Designing a minibinder against an Arm DNA-binding domain

The target is an Arm DNA-binding domain-containing protein from Bacteroidota, possibly just one domain of it. Its site combines strands, a helical stretch and nearby loops. All structures and outcomes here are computed predictions, untested by experiment.

Target sequence: MMKSNQTLAILFWHRKSRVNKNGYAPIICRITIDGLEDEFWTAKKVHIDEWDIEDKRAVKGKDFKTVDSALDTIRVNLDAYFLVLRTQY

The starting binder, of 90 residues: DIIAKLLARASKDLAEIATALENAKTSKEYNKIAKSLDNVGELLADISKAIKKAAKLGKNKKSSKKELMIYELRLYVLEEQHEIYKEELQ

The two are predicted to dock like this:
Amino acid sequence: MMKSNQTLAILFWHRKSRVNKNGYAPIICRITIDGLEDEFWTAKKVHIDEWDIEDKRAVKGKDFKTVDSALDTIRVNLDAYFLVLRTQY
Amino acid sequence: DIIAKLLARASKDLAEIATALENAKTSKEYNKIAKSLDNVGELLADISKAIKKAAKLGKNKKSSKKELMIYELRLYVLEEQHEIYKEELQ
């Protein structure tokens, strides 16, 4: 297999511009490969007061552990599939 | 092709939703069906975005390795999100 220096960066951020009437806004995942970016909705919403901007994770709320676990699963799956793609490119 | 596979799955889901609607009798059943339809709508929107990206890549015959990788990674995510939506409704 030829060497590749491609890396995958994964960032979760809170799209507060889309807050709903109950104060919840969607969590967006940004994937970056060597400066090219794409974003997708993680299917999770978190209250604007329950997202830690610095640590980029859900905190507080009764469901925050479930949200954080879902984000971790997405990260693991993305990392795994990215390794597969690296073998192809 | 993953896009065609996803579109076929969306079509099957719509047919199942239509059948469920024919058999629905309670408010709870109607609400569950409406949520299923909302999820399929999100899948279709994501499929449309993926097709537009494929068209862009096809126009650029010199698409870079990283452009193809991020496109395929996005398609993988789309497939996984469809399974999550489906499980959440079951």
């Amino acid at each position: 297999m030829m060497k590749s220096n491609q890396t995958l960066a994964i960032l979760f951020w809170h799209r507060k511009s889309r807050v709903n009437k109950n104060g919840y806004a969607p969590i967006i995942c940004r994937i970056t490969i060597d400066g090219l970016e794409d974003e997708f909705w993680t299917a999770k919403k978190v209250h604007i007061d329950e997202w830690d901007i610095e640590d980029k994770r859900a905190v507080k709320g009764k469901d925050f552990k479930t949200v954080d676990s879902a984000l971790d699963t997405i990260r693991v799956n993305l990392d795994a599939y990215f390794l597969v793609l690296r073998t192809q490119y | 092709d993953i896009i065609a596979k996803l579109l076929a799955r969306a079509s099957k889901d719509l047919a199942e939703i239509a059948t469920a609607l024919e058999n629905a009798k309670t408010s709870k059943e109607y609400n569950k069906i409406a949520k299923s339809l909302d999820n399929v709508g999100e899948l279709l929107a994501d499929i449309s975005k993926a097709i537009k990206k494929a068209a862009k890549l096809g126009k650029n015959k010199k698409s870079s390795k990283k452009e193809l990788m991020i496109y395929e990674l996005r398609l993988y995510v789309l497939e996984e999100q469809h399974e999550i939506y489906k499980e959440e409704l079951q």

The binder initially meets the site mainly with its third helix, which holds every edited position from 62 onward. It faces the target's strand residues Ile31, Ile33 and Leu36 to Trp41, helical residues including Leu78, Tyr81 and Leu85, and loop residue Tyr89. Each step edits the current lead, the best design so far, and is compared with it. Edits always name binder residues.

The first step is Lys66Phe/Ile70Lys. Lys66 hydrogen-bonds to the backbone of target Asp34 and touches Leu36, while Ile70 rests on the target's Ile31, Ile33 and Leu36 to Asp38. The model says the pair weakens the interface. No reliable pose emerges. Burying a charge among hydrophobic residues may be costly, but the edits cannot be separated.

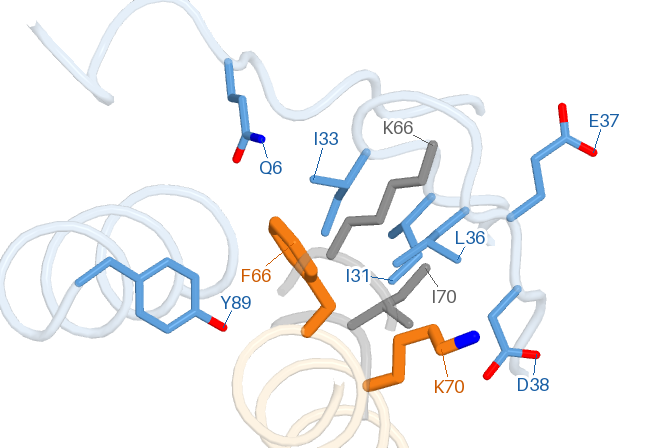
Lys66Phe/Ile70Lys near target Ile31, Ile33 and Leu36, with old side chains gray, new ones orange and target residues blue. Dashes in these pictures mark polar contacts in a single prediction; a bond that most other predictions lack is treated as absent in the text.

Ile70Leu changes that same strand-facing isoleucine alone. The predicted effect on binding is strongly favorable, and this becomes the current lead. Leucine keeps the target's Ile31, Ile33, Leu36 and Glu37, and binder Lys66 gains a salt bridge to target Asp34. Leucine branches farther from the backbone, which probably suits both the helix and this patch.

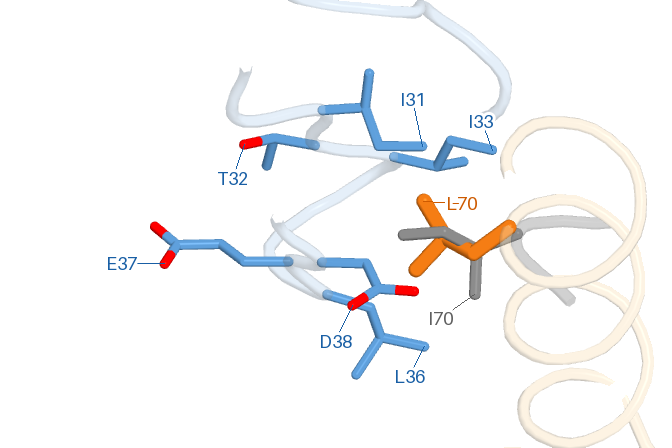
Ile70Leu beside target Ile31, Ile33 and Leu36.

Next comes Glu72Gly/Glu80Ala/Gln81Ile. The old side chains hydrogen-bond to the target's Tyr89, Asn77 and Trp41 backbone, respectively, and Glu72 also leans on target Leu85 and Tyr89. In silico, affinity falls far below the current lead's. The model cannot place the binder with confidence. None of the replacements can make side-chain hydrogen bonds, and glycine may also loosen the helix.

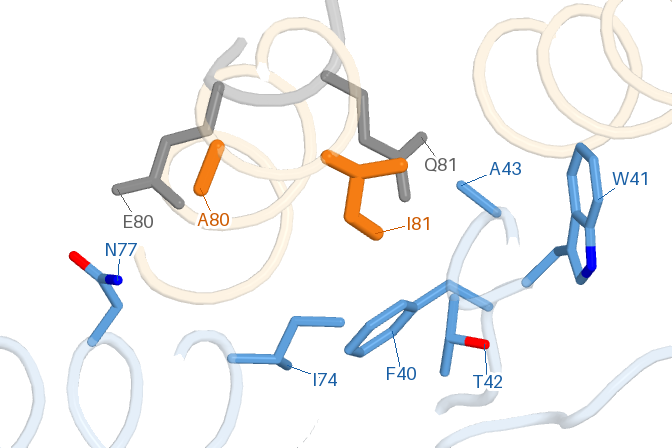
Glu80Ala and Gln81Ile near target Trp41 and Asn77.

Arg74Val replaces an arginine that lies against target Phe40 and Asp38 and forms a salt bridge with the latter. The variant is predicted to be a weaker binder. Valine touches only target Asp38, and although binder Lys49 picks up that salt bridge, Lys66 and Gln81 lose their polar links. Arginine's reach and charge both seem useful here.

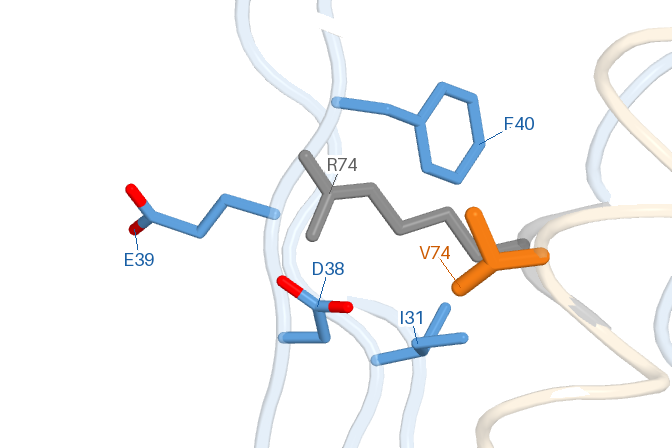
Arg74Val beside target Asp38 and Phe40.

Leu70His alters the leucine on the target's Ile31, Ile33, Leu36 and Glu37. It likely disfavors complex formation, and heavily. No dependable pose remains, suggesting that a polar ring is a poor match for this largely aliphatic patch.

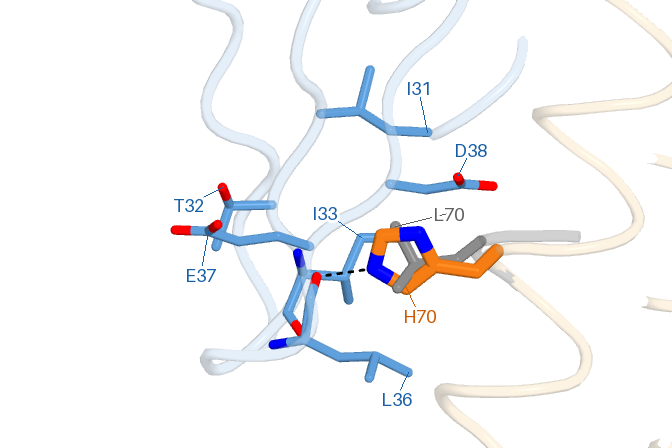
Leu70His facing target Ile31, Ile33 and Leu36.

In Tyr76Phe/Glu80Gly, the tyrosine touches target Asn77 and Tyr81, and the glutamate hydrogen-bonds to that asparagine. The computed change in binding is a decrease. Phenylalanine keeps both neighbors, whereas glycine makes no lasting contact. The missing hydrogen bond or a more flexible helix could be responsible.

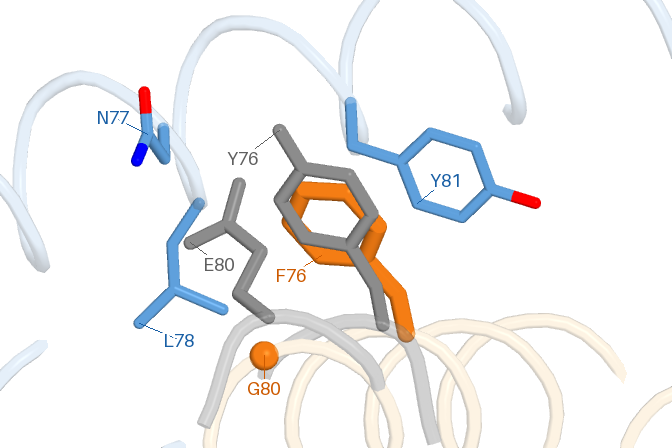
Tyr76Phe/Glu80Gly near target Asn77 and Tyr81.

Lys62His/Leu73Val/Gln81Asn follows. Lys62 has no stable partner, Gln81 bonds to the backbone of target Trp41, and Leu73 sits in a pocket of target Leu8, Ile31, Leu78, Tyr81, Phe82 and Leu85. The model reports a weakened interface. Histidine stays unengaged and asparagine keeps the bond, but valine reaches only target Ile31 and Tyr81. An underfilled pocket is the likeliest explanation.

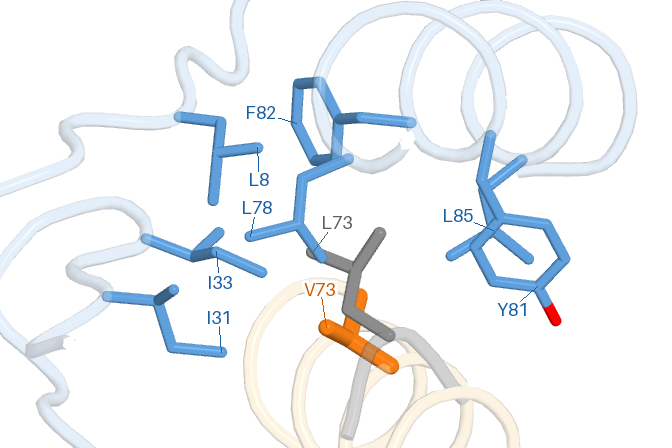
Leu73Val among target Leu8, Ile31, Leu78, Tyr81, Phe82 and Leu85.

Asn39Asp/Glu67Met changes a second-helix asparagine with no steady target contact and a glutamate that grazes target Leu36. The predicted effect is favorable, and both edits pass into the current lead. Asp39 remains unengaged, while Met67 settles against target Leu36, plausibly a better partner for a nonpolar chain. Binder Ser48 gains a hydrogen bond to target Tyr89 as Lys65 and Glu72 lose theirs. Neither edit can take sole credit.

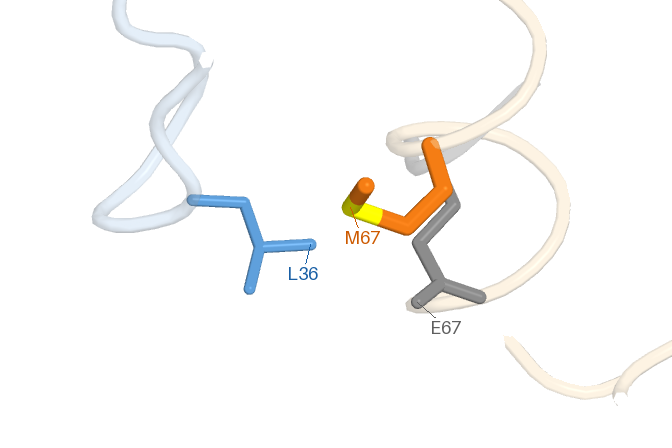
Glu67Met beside target Leu36.

The next step is Leu68Trp/Leu73Val/Glu80Asn. Leu68 touches target Tyr89, Leu73 fills the pocket, and Glu80 now only brushes target Asn77. Computed affinity drops sharply. Tryptophan still meets target Tyr89, asparagine finds no steady partner, and valine retains only target Ile31. Poor pocket filling is again a suspect, though the other edits may contribute.

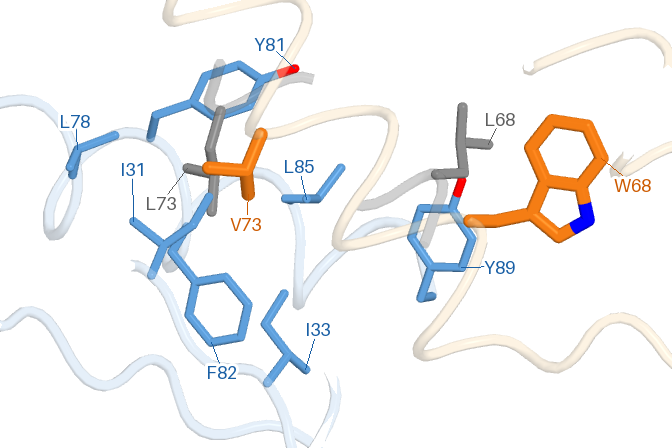
Leu68Trp and Leu73Val near target Ile31, Leu85 and Tyr89.

Met69Val/Leu73Phe pairs the pocket leucine with a methionine that spans the target's Ile33, Phe82, Leu85, Arg86 and Tyr89. This is predicted to be a much weaker binder. Its placement is uncertain. Valine may be too short for methionine's role, phenylalanine may crowd the pocket, or both.

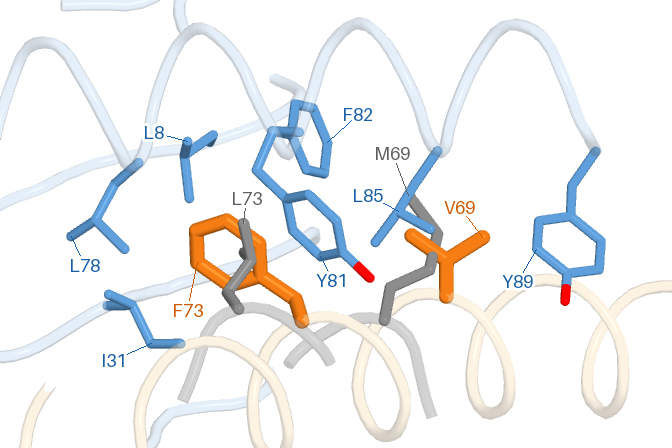
Met69Val/Leu73Phe near target Leu8, Phe82, Leu85 and Tyr89.

In Lys65Ala/Leu70Met/Gln81Met, Lys65 currently has no steady contact, Leu70 covers the target strands from Ile31 to Ile33 and Leu36 to Asp38, and Gln81 skims target Trp41 to Ala43. The combination likely disfavors complex formation by a wide margin. Ala65 touches target Tyr89, Met70 keeps most of leucine's neighbors, and Met81 meets target Phe40 and Thr42. Binder Ser48 loses its hydrogen bond, but the contacts do not readily explain so large a drop.

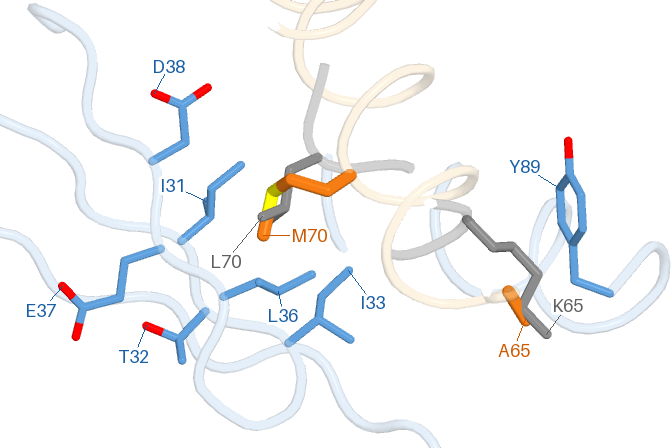
Lys65Ala and Leu70Met near target Ile31, Leu36 and Tyr89.

Arg74Ile/Val77Ile edits two residues resting on target Phe40, with the valine also touching target Leu78. Predicted binding shows a large decrease. Binder Ile77 keeps valine's partners, but the isoleucine replacing arginine meets only target Asp38. As with valine at 74, a short branched chain seems unable to reach the ring.

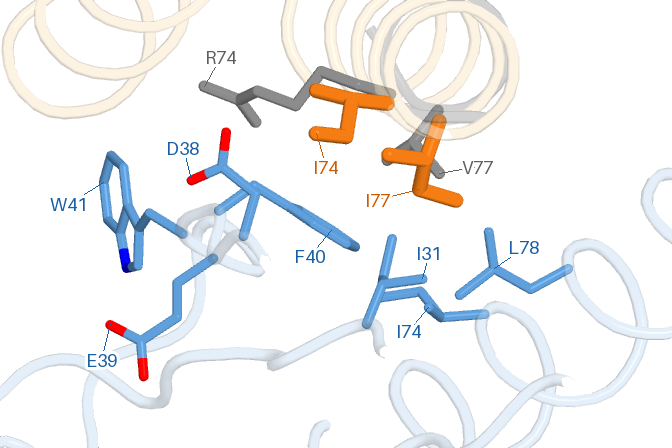
Arg74Ile/Val77Ile near target Asp38, Phe40 and Leu78.

Ser63Asp/Leu70Val/Gln81His changes the strand-facing leucine and two residues in light contact, Ser63 with target Leu36 and Gln81 with target Trp41 to Ala43. The model says the interface weakens greatly. It finds no convincing pose. Valine branches close to the backbone like the original isoleucine and may fit poorly, though it is not tested alone.

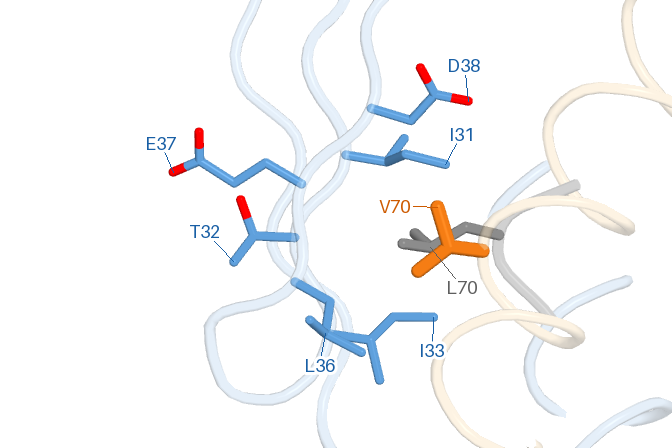
Leu70Val beside target Ile31, Ile33 and Leu36.

With Leu68Ile/Glu72Val, the outgoing residues lie on target Tyr89 and Leu85, respectively. The predicted effect is highly unfavorable for binding. The complex has no well-defined arrangement. Both replacements are beta-branched, which could destabilize this turn of the helix.

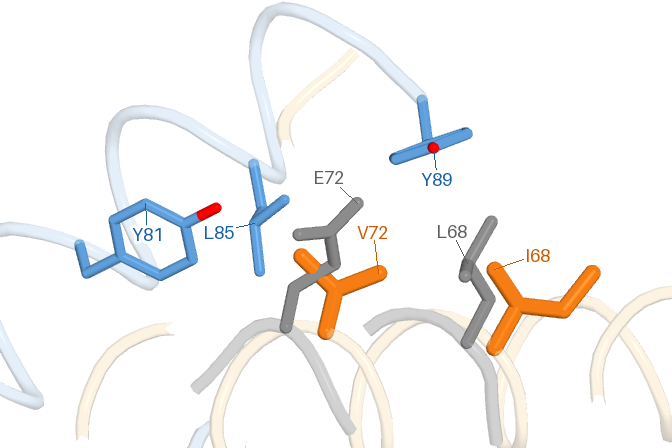
Leu68Ile/Glu72Val near target Leu85 and Tyr89.

Leu68His/Tyr85Lys replaces the leucine on target Tyr89 and a tyrosine on target Ala43. In silico, affinity declines steeply. Histidine keeps its neighbor, but lysine has no lasting contact, and binder Ser48 loses its bond to target Tyr89. Reduced hydrophobic cover at both ends of the interface may be the cause.

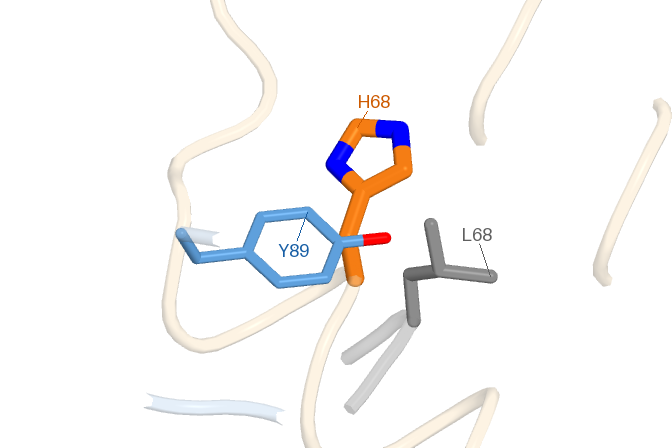
Leu68His beside target Tyr89.

Next is Glu22Lys/Lys66Gln. Glu22, on the first helix, touches target Trp41, while Lys66 lies along target Ile33, Asp34 and Leu36, with a salt bridge to the aspartate. The variant is predicted to be a stronger binder and becomes the current lead. Both positions keep their neighbors, and glutamine hydrogen-bonds to target Asp34. A salt bridge there appears dispensable, but these similar contacts leave the gain unexplained.

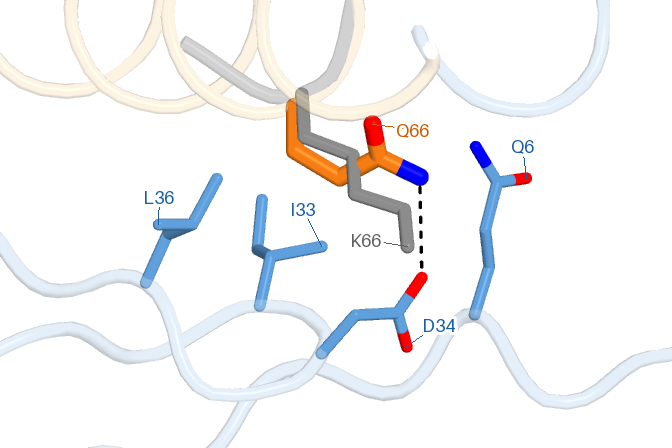
Lys66Gln near target Ile33, Asp34 and Leu36.

Leu73Tyr changes only the leucine in the target's hydrophobic pocket. It likely disfavors complex formation severely. Tyrosine hydrogen-bonds to the backbone of target Leu78, but its packing against target Ile31 and Leu78 is lost and the binder shifts. The ring is probably too bulky, and a new hydrogen bond does not compensate.

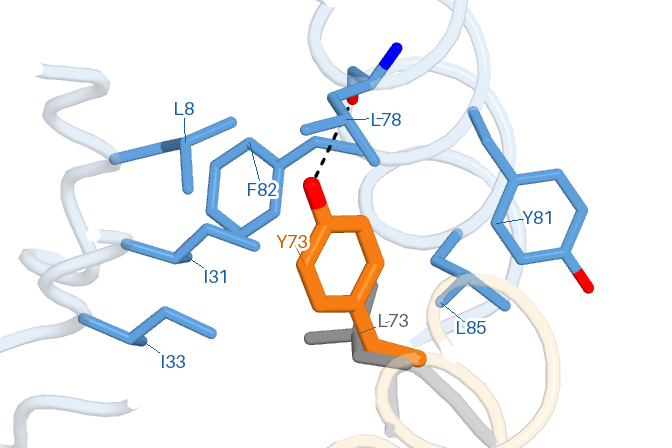
Leu73Tyr near target Ile31, Leu78 and Phe82, with the old binder overlaid on the new pose.

In Leu70Ile/Arg74Phe, the leucine covers the target strands, and the arginine touches target Phe40 and again forms a salt bridge with Asp38. The computed change in binding is a large decrease. Isoleucine gives up target Thr32 and Asp38, and phenylalanine keeps only target Phe40. This fits the earlier preferences for leucine and arginine, although both edits may matter.

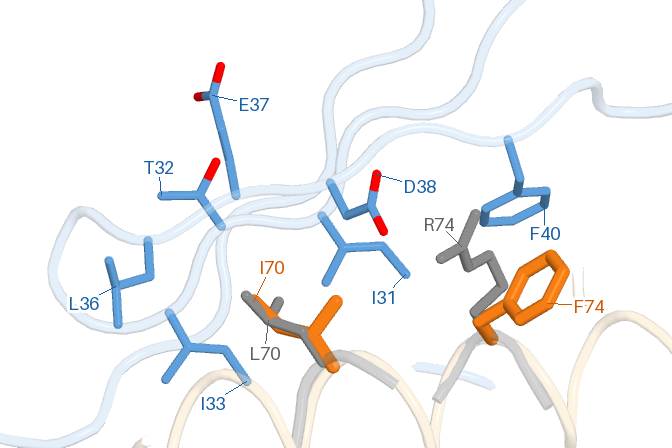
Leu70Ile/Arg74Phe near target Thr32, Asp38 and Phe40.

Asp38Glu/Tyr76Lys/Val77Ala involves binder Asp38, on the second helix with no steady target contact, Tyr76 on target Asn77 and Tyr81, and Val77 on target Phe40 and Leu78. The model says the edits strengthen the interface, and all are kept. Glu38 stays unengaged, Lys76 retains target Tyr81, and Ala77 retains target Phe40, while binder Glu80 now packs against target Asn77. Less bulk may let the helix seat better, but no edit is isolated.

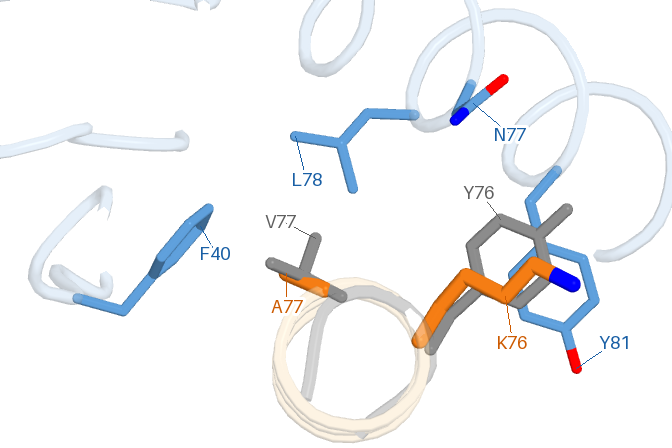
Tyr76Lys and Val77Ala near target Phe40, Asn77 and Tyr81.

That design is the best overall, with a confidently modelled interface and predicted binding far better than the start's. It carries Glu22Lys, Asp38Glu, Asn39Asp, Lys66Gln, Glu67Met, Ile70Leu, Tyr76Lys and Val77Ala.

Final sequence: DIIAKLLARASKDLAEIATALKNAKTSKEYNKIAKSLEDVGELLADISKAIKKAAKLGKNKKSSKQMLMLYELRLKALEEQHEIYKEELQ

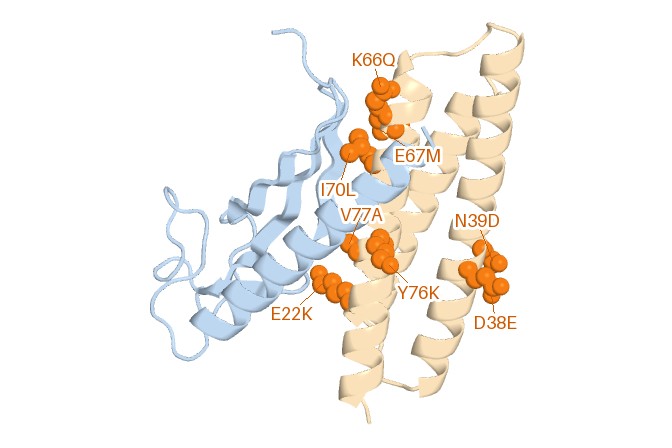
The final complex, with the target pale blue, the binder pale orange and side chains that differ from the start as orange spheres.

For this target, the predictions favor a helix anchored by two leucines. Binder Leu70 covers the strand patch around target Ile31, Ile33 and Leu36, where isoleucine and histidine each fare much worse. Binder Leu73 fills the pocket between target Leu8, Ile31 and the helix, where tyrosine seems too large and valine too small. Beside them, the favored designs keep Met69 against target Phe82 and Leu85, Leu68 on target Tyr89, and the long, positive Arg74 across target Asp38 and Phe40.

The evidence at the edges comes from combined edits and is less certain. It supports a nonpolar chain at binder position 67 for target Leu36, a hydrogen-bond donor at 66 for target Asp34, and keeping Glu72, Glu80 and Gln81, while 76 accepts lysine and 77 can be small. The predictions argue against rings or charges at 70, rings at 73, short branched chains at 70, 73 and 74, and probably glycine within this helix.